# Shaping a minibinder against PqaA

PqaA is a protein from Enterobacterales, and the sequence used here may be one domain of it. The binding site combined a strand at the start of the chain, the helical surface that follows it, and several nearby loops.

Target sequence: MKSLRIVPNTSHYSIKQITEESLVTFINRFQDKKTLPQVFGIIQHNLLTVYFSEEPIKVVRWTATNPNARDFRYACGIRYHPLTIDIPANNRVNITLNEPVTGWEATYIEATFDDGYVATTQVYITPDDKYAQTAPPSVNTACQTLPGRGLGENDIADGA

Starting minibinder, 75 residues: GRSRRASLEKLDSADGGNFPMFRFTLSETDDDDDDDSASATFVFVFDSDDSEEILEAGREVLRKFVEEAAADDDQ

Predicted starting complex, target first:
Amino acid sequence: MKSLRIVPNTSHYSIKQITEESLVTFINRFQDKKTLPQVFGIIQHNLLTVYFSEEPIKVVRWTATNPNARDFRYACGIRYHPLTIDIPANNRVNITLNEPVTGWEATYIEATFDDGYVATTQVYITPDDKYAQTAPPSVNTACQTLPGRGLGENDIADGA
Amino acid sequence: GRSRRASLEKLDSADGGNFPMFRFTLSETDDDDDDDSASATFVFVFDSDDSEEILEAGREVLRKFVEEAAADDDQ
Repeated sequence: MKSLRIVPNTSHYSIKQITEESLVTFINRFQDKKTLPQVFGIIQHNLLTVYFSEEPIKVVRWTATNPNARDFRYACGIRYHPLTIDIPANNRVNITLNEPVTGWEATYIEATFDDGYVATTQVYITPDDKYAQTAPPSVNTACQTLPGRGLGENDIADGA
Repeated sequence: GRSRRASLEKLDSADGGNFPMFRFTLSETDDDDDDDSASATFVFVFDSDDSEEILEAGREVLRKFVEEAAADDDQ
């Protein structure tokens, strides 16, 4: 039996707390011989249907956008934004994914259950048939800070 | 007595997300019934590259899970 959780926007301090809380609820269900809540999506074009094996107490749509690259790392300044959505009576939600005119949007659905267990879908990126016109920057630090304003330290946009 | 095992494994990201994946696996086998085992897997994907913090927190919780099985055999 398998469960997935996407954890967005994590700072160094929140990582430990989120990890411990998620694992405690996972262990509690395992020890109590309970099934793990299932949260999974089926996508048709830009229509996402999400199924829940149990009734959630909270459902959140998380989105992030990148107008320049198909890259959603926190270190690149990308932040996911939550939107709480209504909980359907039939344990299913239909979600229309945005296809931005420029760039990409990442979306996933998070469900919280009555014992504090949290599970998510995978991340869906739209449009799914479009790739960047140029390769991403070849260096790992391209996104980190722009350290000292990476383009504005002493040399503007000089990758050589 | 029961036999409990826990594992923690860092995985490569499998999709267009650039986040590391962490797989936690729990298993438990009743010593009196070898064919009656349970197994479950929980996967994190963090929007962060602070892998060591996740591993440290996970190891501590998993260690307690294994140790509780040993203590519970007094009952």

All structures and binding effects here were computed rather than measured, and they may be mistaken.

In the starting model, the binder's third strand paired with the target's first through backbone hydrogen bonds, while its sheet and helix covered the helical surface. Each mutant was made from the best design so far, and every substitution was in the binder.

## The third strand and the surrounding loops

Ser48→Asn, in the loop after the third strand, and Glu68→Ser, in the helix, were together predicted to be advantageous. Ser48 had only grazed target Thr10 and Ile15, whereas Asn48 rested against Thr10 and hydrogen-bonded to its backbone. Ser68 gave up a hydrogen bond to target Gln31, and the backbone of binder Asp47 lost one to Thr10. The new amide may have outweighed those losses, but neither substitution was tested alone. Both were carried forward.

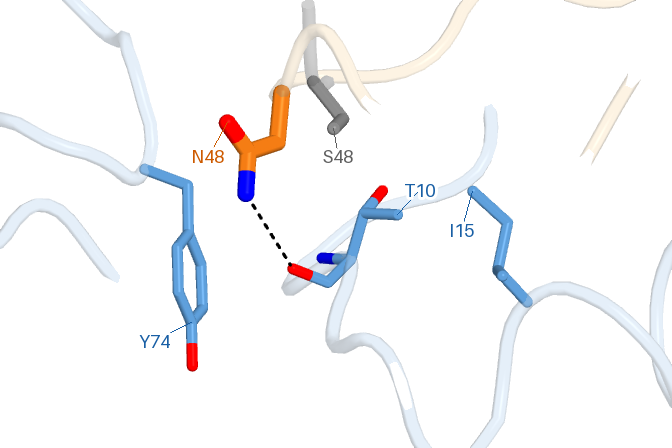
Ser48→Asn, with the old side chain in gray, the new one in orange, and target Thr10, Ile15 and Tyr74 in blue. Throughout, dashed lines are the polar contacts of just the one model drawn; the text follows the consensus of the predictions, so the two can differ.

Asp49→Phe, in the same loop, was expected to reduce affinity. Neither side chain held a steady contact with the target, but binder Asp50 lost its hold on target His12 and Ile15, and binder Phe44 parted from target Val7. Replacing a turn-friendly aspartate may have reshaped the loop.

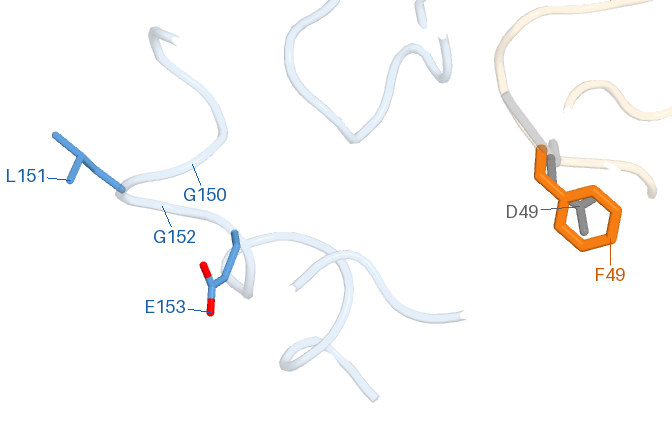
Asp49→Phe, shown with target Gly150, Leu151, Gly152 and Glu153.

Asn18→Trp, in the loop before the second strand, was predicted to be tolerated, with no gain, and was not kept. Asparagine had hydrogen-bonded to target Arg73. The large indole instead touched target Arg70, Asp71, Ile125, Leu146 and Gly150 and bonded to the backbone of Pro147, so a wider footprint did not by itself help.

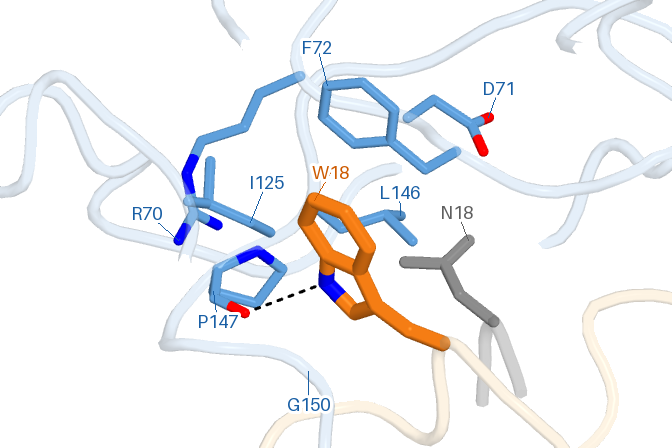
Asn18→Trp among target Arg70, Asp71, Ile125, Leu146 and Pro147.

The calculation favored Phe44→Leu, in the third strand, and this mutant became the best design so far. Leucine kept the ring's contacts with target Arg5, Thr19 and Ser22 but not those with Val7 and Leu23. Binder Asn18 also traded packing against target Arg73 for a bond to the backbone of Phe72. A smaller hydrophobe may fit more easily between the target's strand and helix, though the contacts alone did not explain the gain.

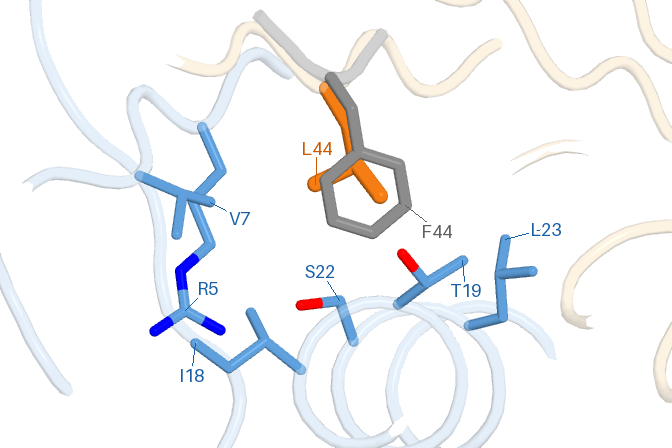
Phe44→Leu beside target Arg5, Val7, Thr19, Ser22 and Leu23.

With Gly17→Leu, in the loop before the second strand, the binder was predicted to bind more tightly, and the substitution was kept. Glycine had only brushed target Arg73, while leucine lay against Val123 and Ile125, probably burying this hydrophobic patch. Binder Phe19 shifted from target Val123 to Arg73, binder Asn18 lost its bond to target Phe72, and binder Asp47 gained a backbone bond with target Val7.

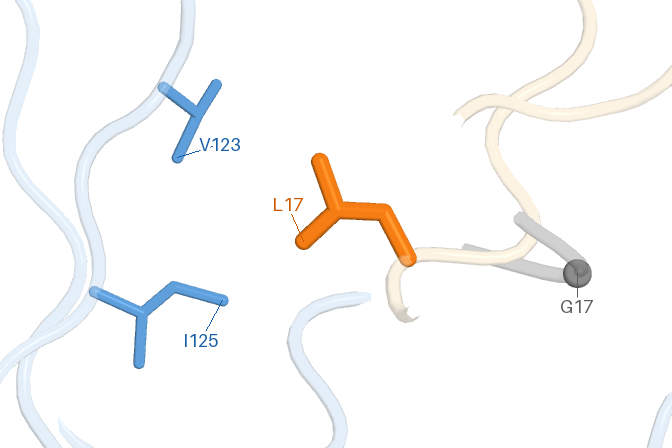
Gly17→Leu with target Val123 and Ile125, the old binder overlaid on the new pose.

Val43→Asp in the third strand, combined with Gly58→Phe in the helix, made the binder less likely to bind, by the model. Asp43 preserved the backbone pairing and the contact with target Leu4, and it added a salt bridge to Lys2. Phe58 met target Leu23, which glycine had scarcely reached. Aspartate's poor fit to strands or crowding by the ring could have been responsible.

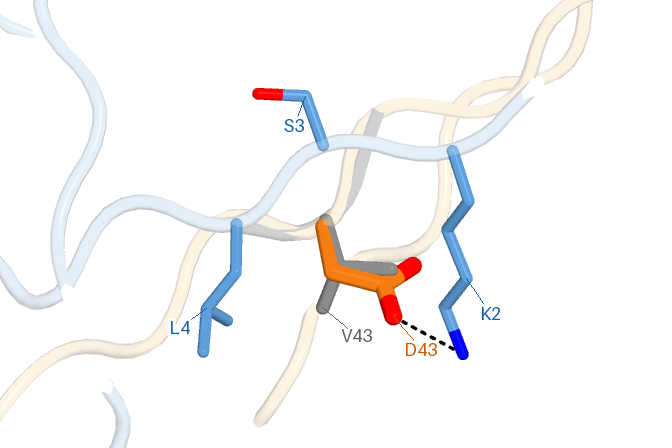
Val43→Asp across from target Lys2, Ser3 and Leu4.

Phe42→Tyr, also in the third strand, left predicted binding about the same and was not adopted. Both rings lay among target Ser3, Arg5, Ser22, Phe26 and Tyr117. The hydroxyl added a hydrogen bond to the backbone of target Val118, which perhaps only repaid the cost of taking it out of water.

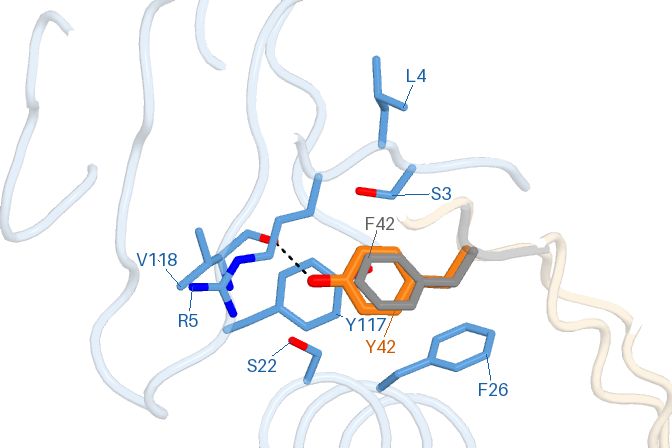
Phe42→Tyr among target Ser3, Arg5, Ser22, Phe26, Tyr117 and Val118.

The loop substitution Asp49→Pro was disfavored by the calculation. Proline touched target Asn140, where aspartate had no steady partner, but binder Asp47 lost packing with target Asn9 and Tyr80, and binder Glu53 left target Ile15. As with phenylalanine here, other residues lost contacts, suggesting that Asp49 supported the loop's shape.

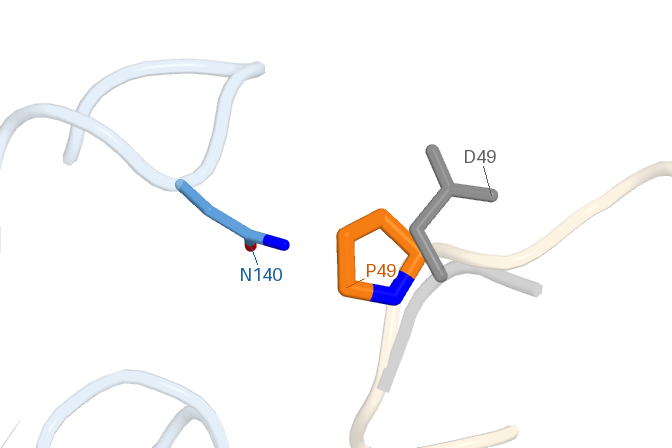
Asp49→Pro next to target Asn140.

Gly58→Ala, in the helix, was predicted to be neutral, so glycine stayed. Alanine generally suits helices better, but like glycine it only skimmed target Thr19 and Leu23.

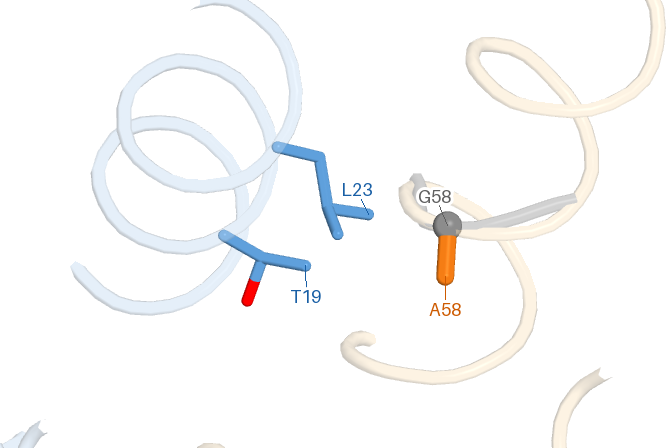
Gly58→Ala facing target Thr19 and Leu23.

## Where loop met loop

Asp47→Trp, just past the third strand, was predicted to be severely damaging. Aspartate had made backbone-to-backbone bonds with target Val7 and Tyr74, along with hydrogen bonds to Asn9 and Thr10. Tryptophan lost all of these and leaned on target Ile6, Pro8, Phe72, Tyr80 and Val123, while binder Leu17 and Phe19 also lost contacts. Hydrophobic bulk apparently could not replace a closely fitted polar network, and it may have displaced the other binder loop.

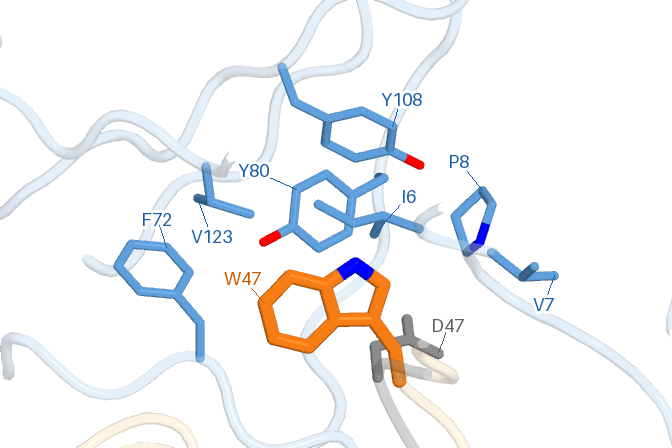
Asp47→Trp among target Ile6, Pro8, Phe72, Tyr80 and Val123.

The Asn18→Gln mutant was predicted to bind more weakly. In the best design so far, Asn18 hydrogen-bonded to the backbone of target Pro137. Glutamine, one methylene longer, bonded to target Arg73 instead, and binder Asp47 lost touch with target Tyr80. Since tryptophan had been tolerated here in an earlier design, size alone did not explain the result.

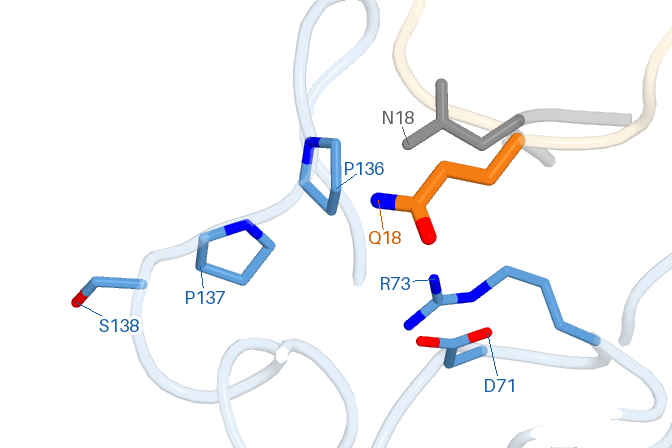
Asn18→Gln near target Asp71, Arg73 and Pro137.

Pairing the loop substitutions Asn18→Asp and Asn48→Glu was expected to lower affinity. Asp18 exchanged the bond to target Pro137 for a salt bridge with Arg73, and Glu48 bonded to the backbone of target Ala75 instead of Thr10. Binder Glu53 gained a bond to target His12, but Asp47 again lost target Tyr80. The amides' bonds may have positioned the loops better, though the cost could not be assigned to either substitution.

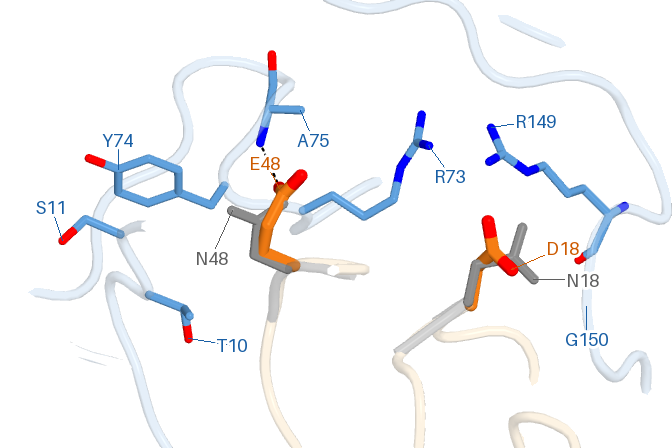
Asn18→Asp and Asn48→Glu with target Thr10, Arg73, Tyr74 and Ala75.

## The helical face and its rim

Leu26→Glu in the second strand, together with Glu53→Asp in the helix, was strongly disfavored by the calculation. Glu26 sat against the same target residues as leucine had, Phe26, Ile27 and Phe30, which put a charge on an oily surface. The shorter Asp53 lost target Ile15 and hardly reached His12, and binder Asp50 lost its bond to that histidine. Burying a carboxylate was a plausible cause, although both substitutions could have contributed.

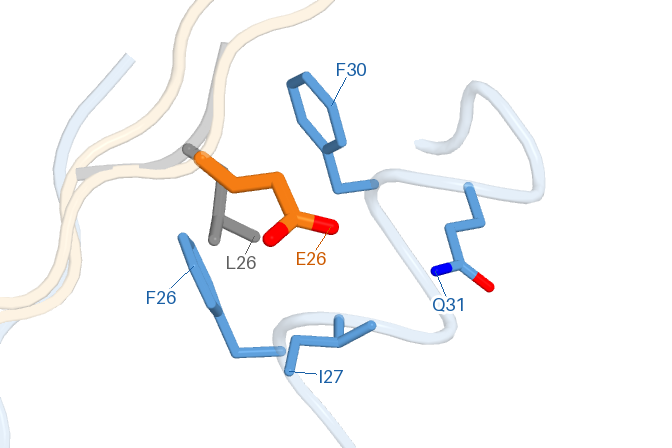
Leu26→Glu against target Phe26, Ile27, Phe30 and Gln31.

Phe24→Asp, in the same strand, left the binder far less likely to bind, by the model. Phenylalanine had covered target Leu23. The mutant could not be placed reliably on the target, so its contacts were unknown. A charge here may have disrupted the hydrophobic interface, the binder's own core, or both.

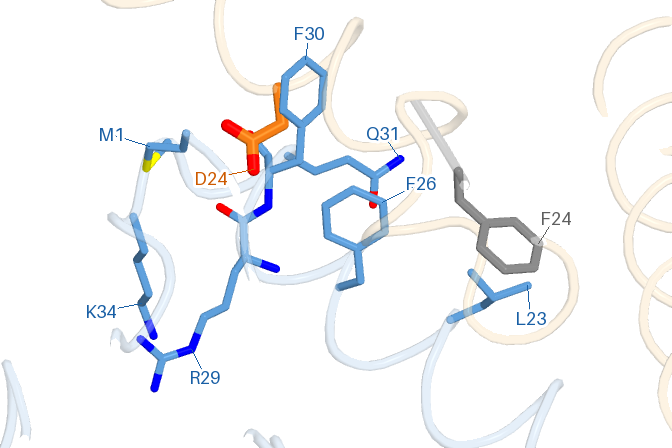
Phe24→Asp overlaid on the earlier design's pose, with target Leu23, Phe26 and Phe30.

Ala57→Val, in the helix, made little difference to predicted affinity and was not retained. Valine met the same target residues, Lys16, Thr19 and Glu20, while binder Val61 lost contact with Glu20. There seemed to be room for the extra bulk but no reward for it.

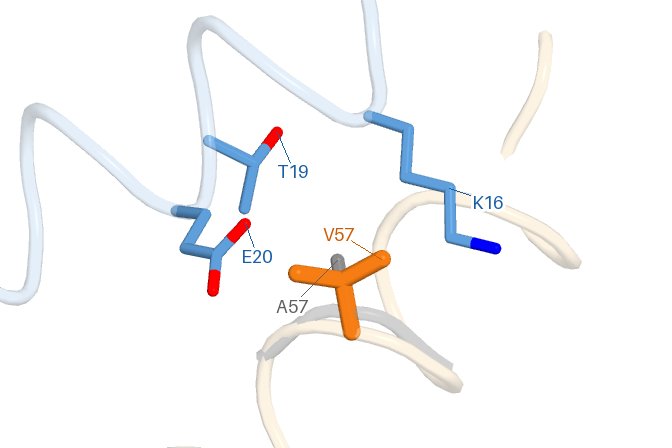
Ala57→Val beside target Lys16, Thr19 and Glu20.

Arg2→Ile, in the first strand, was predicted to be tolerated without benefit, and arginine remained. Its positive charge had been close to that of target Lys33, whereas isoleucine made no lasting contact. The repulsion was probably weak, perhaps because water screened it.

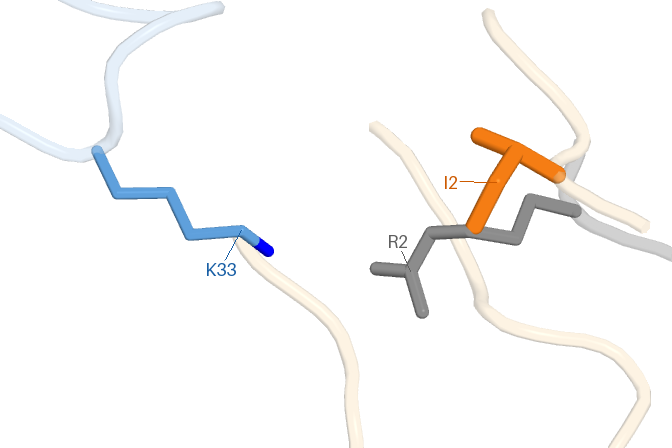
Arg2→Ile, shown with target Lys33.

Phe42→Leu, in the third strand, was neither favored nor disfavored by the calculation and was set aside. Leucine still touched target Ser3 and Phe26 but no longer reached Arg5, Ser22 or Tyr117. Taken with the tyrosine mutant, this suggested that a sizable hydrophobic group was enough here, aromatic or not.

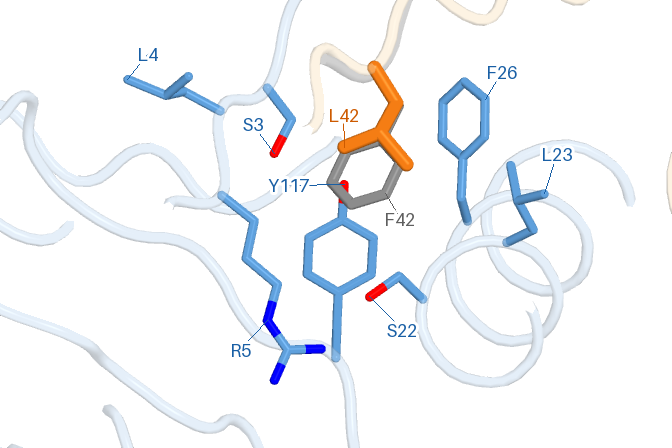
Phe42→Leu among target Ser3, Arg5, Ser22, Phe26 and Tyr117.

## The loop beside target Thr10

Asn48→Glu with Asp50→Thr, both in the loop after the third strand, was predicted to be damaging. Glu48 again bonded to the backbone of target Ala75 in place of Thr10. Thr50 stayed against target Ile15 but lacked aspartate's hydrogen bond to His12. Binder Asp47 also lost its links to target Val7 and Tyr80, and binder Leu44 left target Ser22. Both mutants containing Glu48 fared worse, but each carried another substitution.

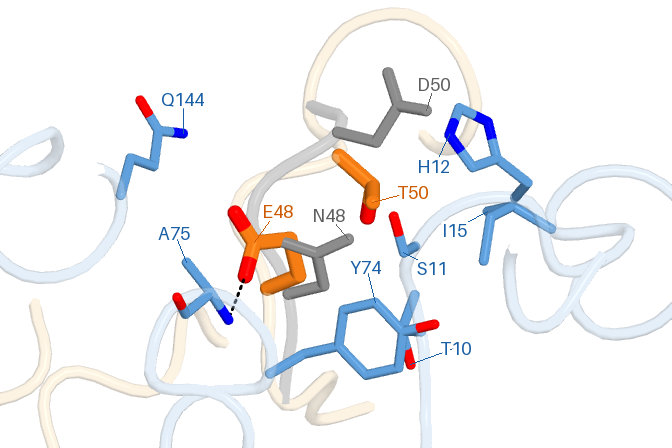
Asn48→Glu and Asp50→Thr with target Thr10, His12, Ile15, Tyr74 and Ala75.

Asn48→Thr on its own was expected to reduce affinity. Threonine touched target Thr10 and Ile15 but gave up the bond to the Thr10 backbone and the contact with Tyr74. Binder Asp47 once more lost target Val7 and Tyr80. Asparagine plausibly offered a hydrogen-bond donor at a suitable distance, since serine and threonine are shorter and a charged glutamate side chain cannot donate.

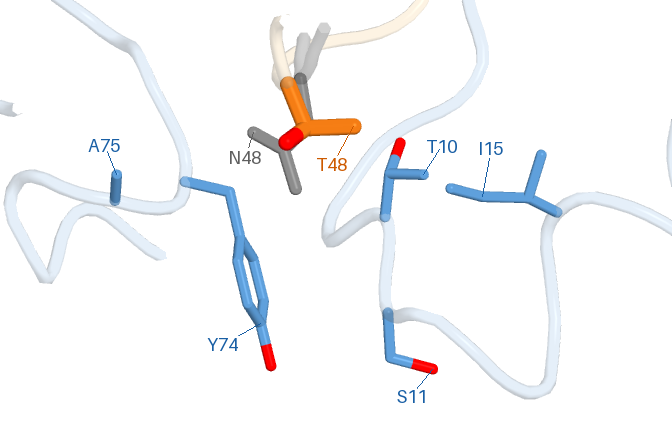
Asn48→Thr near target Thr10, Ile15 and Tyr74.

## The interface as a whole

The best design overall carried Gly17→Leu, Phe44→Leu, Ser48→Asn and Glu68→Ser. The calculation strongly favored it over the starting design and modelled its interface with confidence.

Final sequence: GRSRRASLEKLDSADGLNFPMFRFTLSETDDDDDDDSASATFVLVFDNDDSEEILEAGREVLRKFVESAAADDDQ

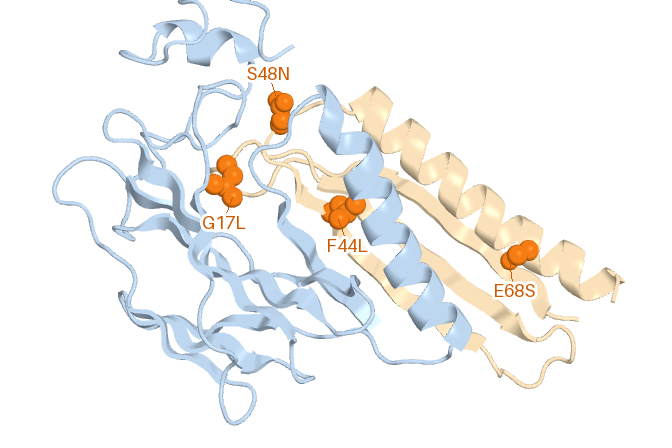
The final complex, with the target in pale blue, the binder in pale orange and the side chains that differ from the start as orange spheres.

The predictions favored a binder whose Thr41, Val43 and Val45 paired backbones with the target's first strand. Between them, position 42 accepted phenylalanine, tyrosine or leucine, while position 44 did better with leucine than with phenylalanine. Hydrophobic binder residues Phe24, Leu26 and Phe65 covered the target's helical face, and Leu17 reached a separate patch at target Val123 and Ile125.

In the loop after the paired strand, the predictions favored short polar side chains: Asp47 and Asn48 for hydrogen bonds around target Thr10, Asp50 facing target His12, and Asp49 apparently for loop shape. They argued against bulk at binder positions 47 and 49, proline at 49, threonine at 48, glutamine at 18 and an acidic residue at 24, and probably at 26 as well. Extra contacts or a new salt bridge were not enough, and the favored designs kept the target's oily face covered by hydrophobes while meeting its exposed backbone with hydrogen bonds.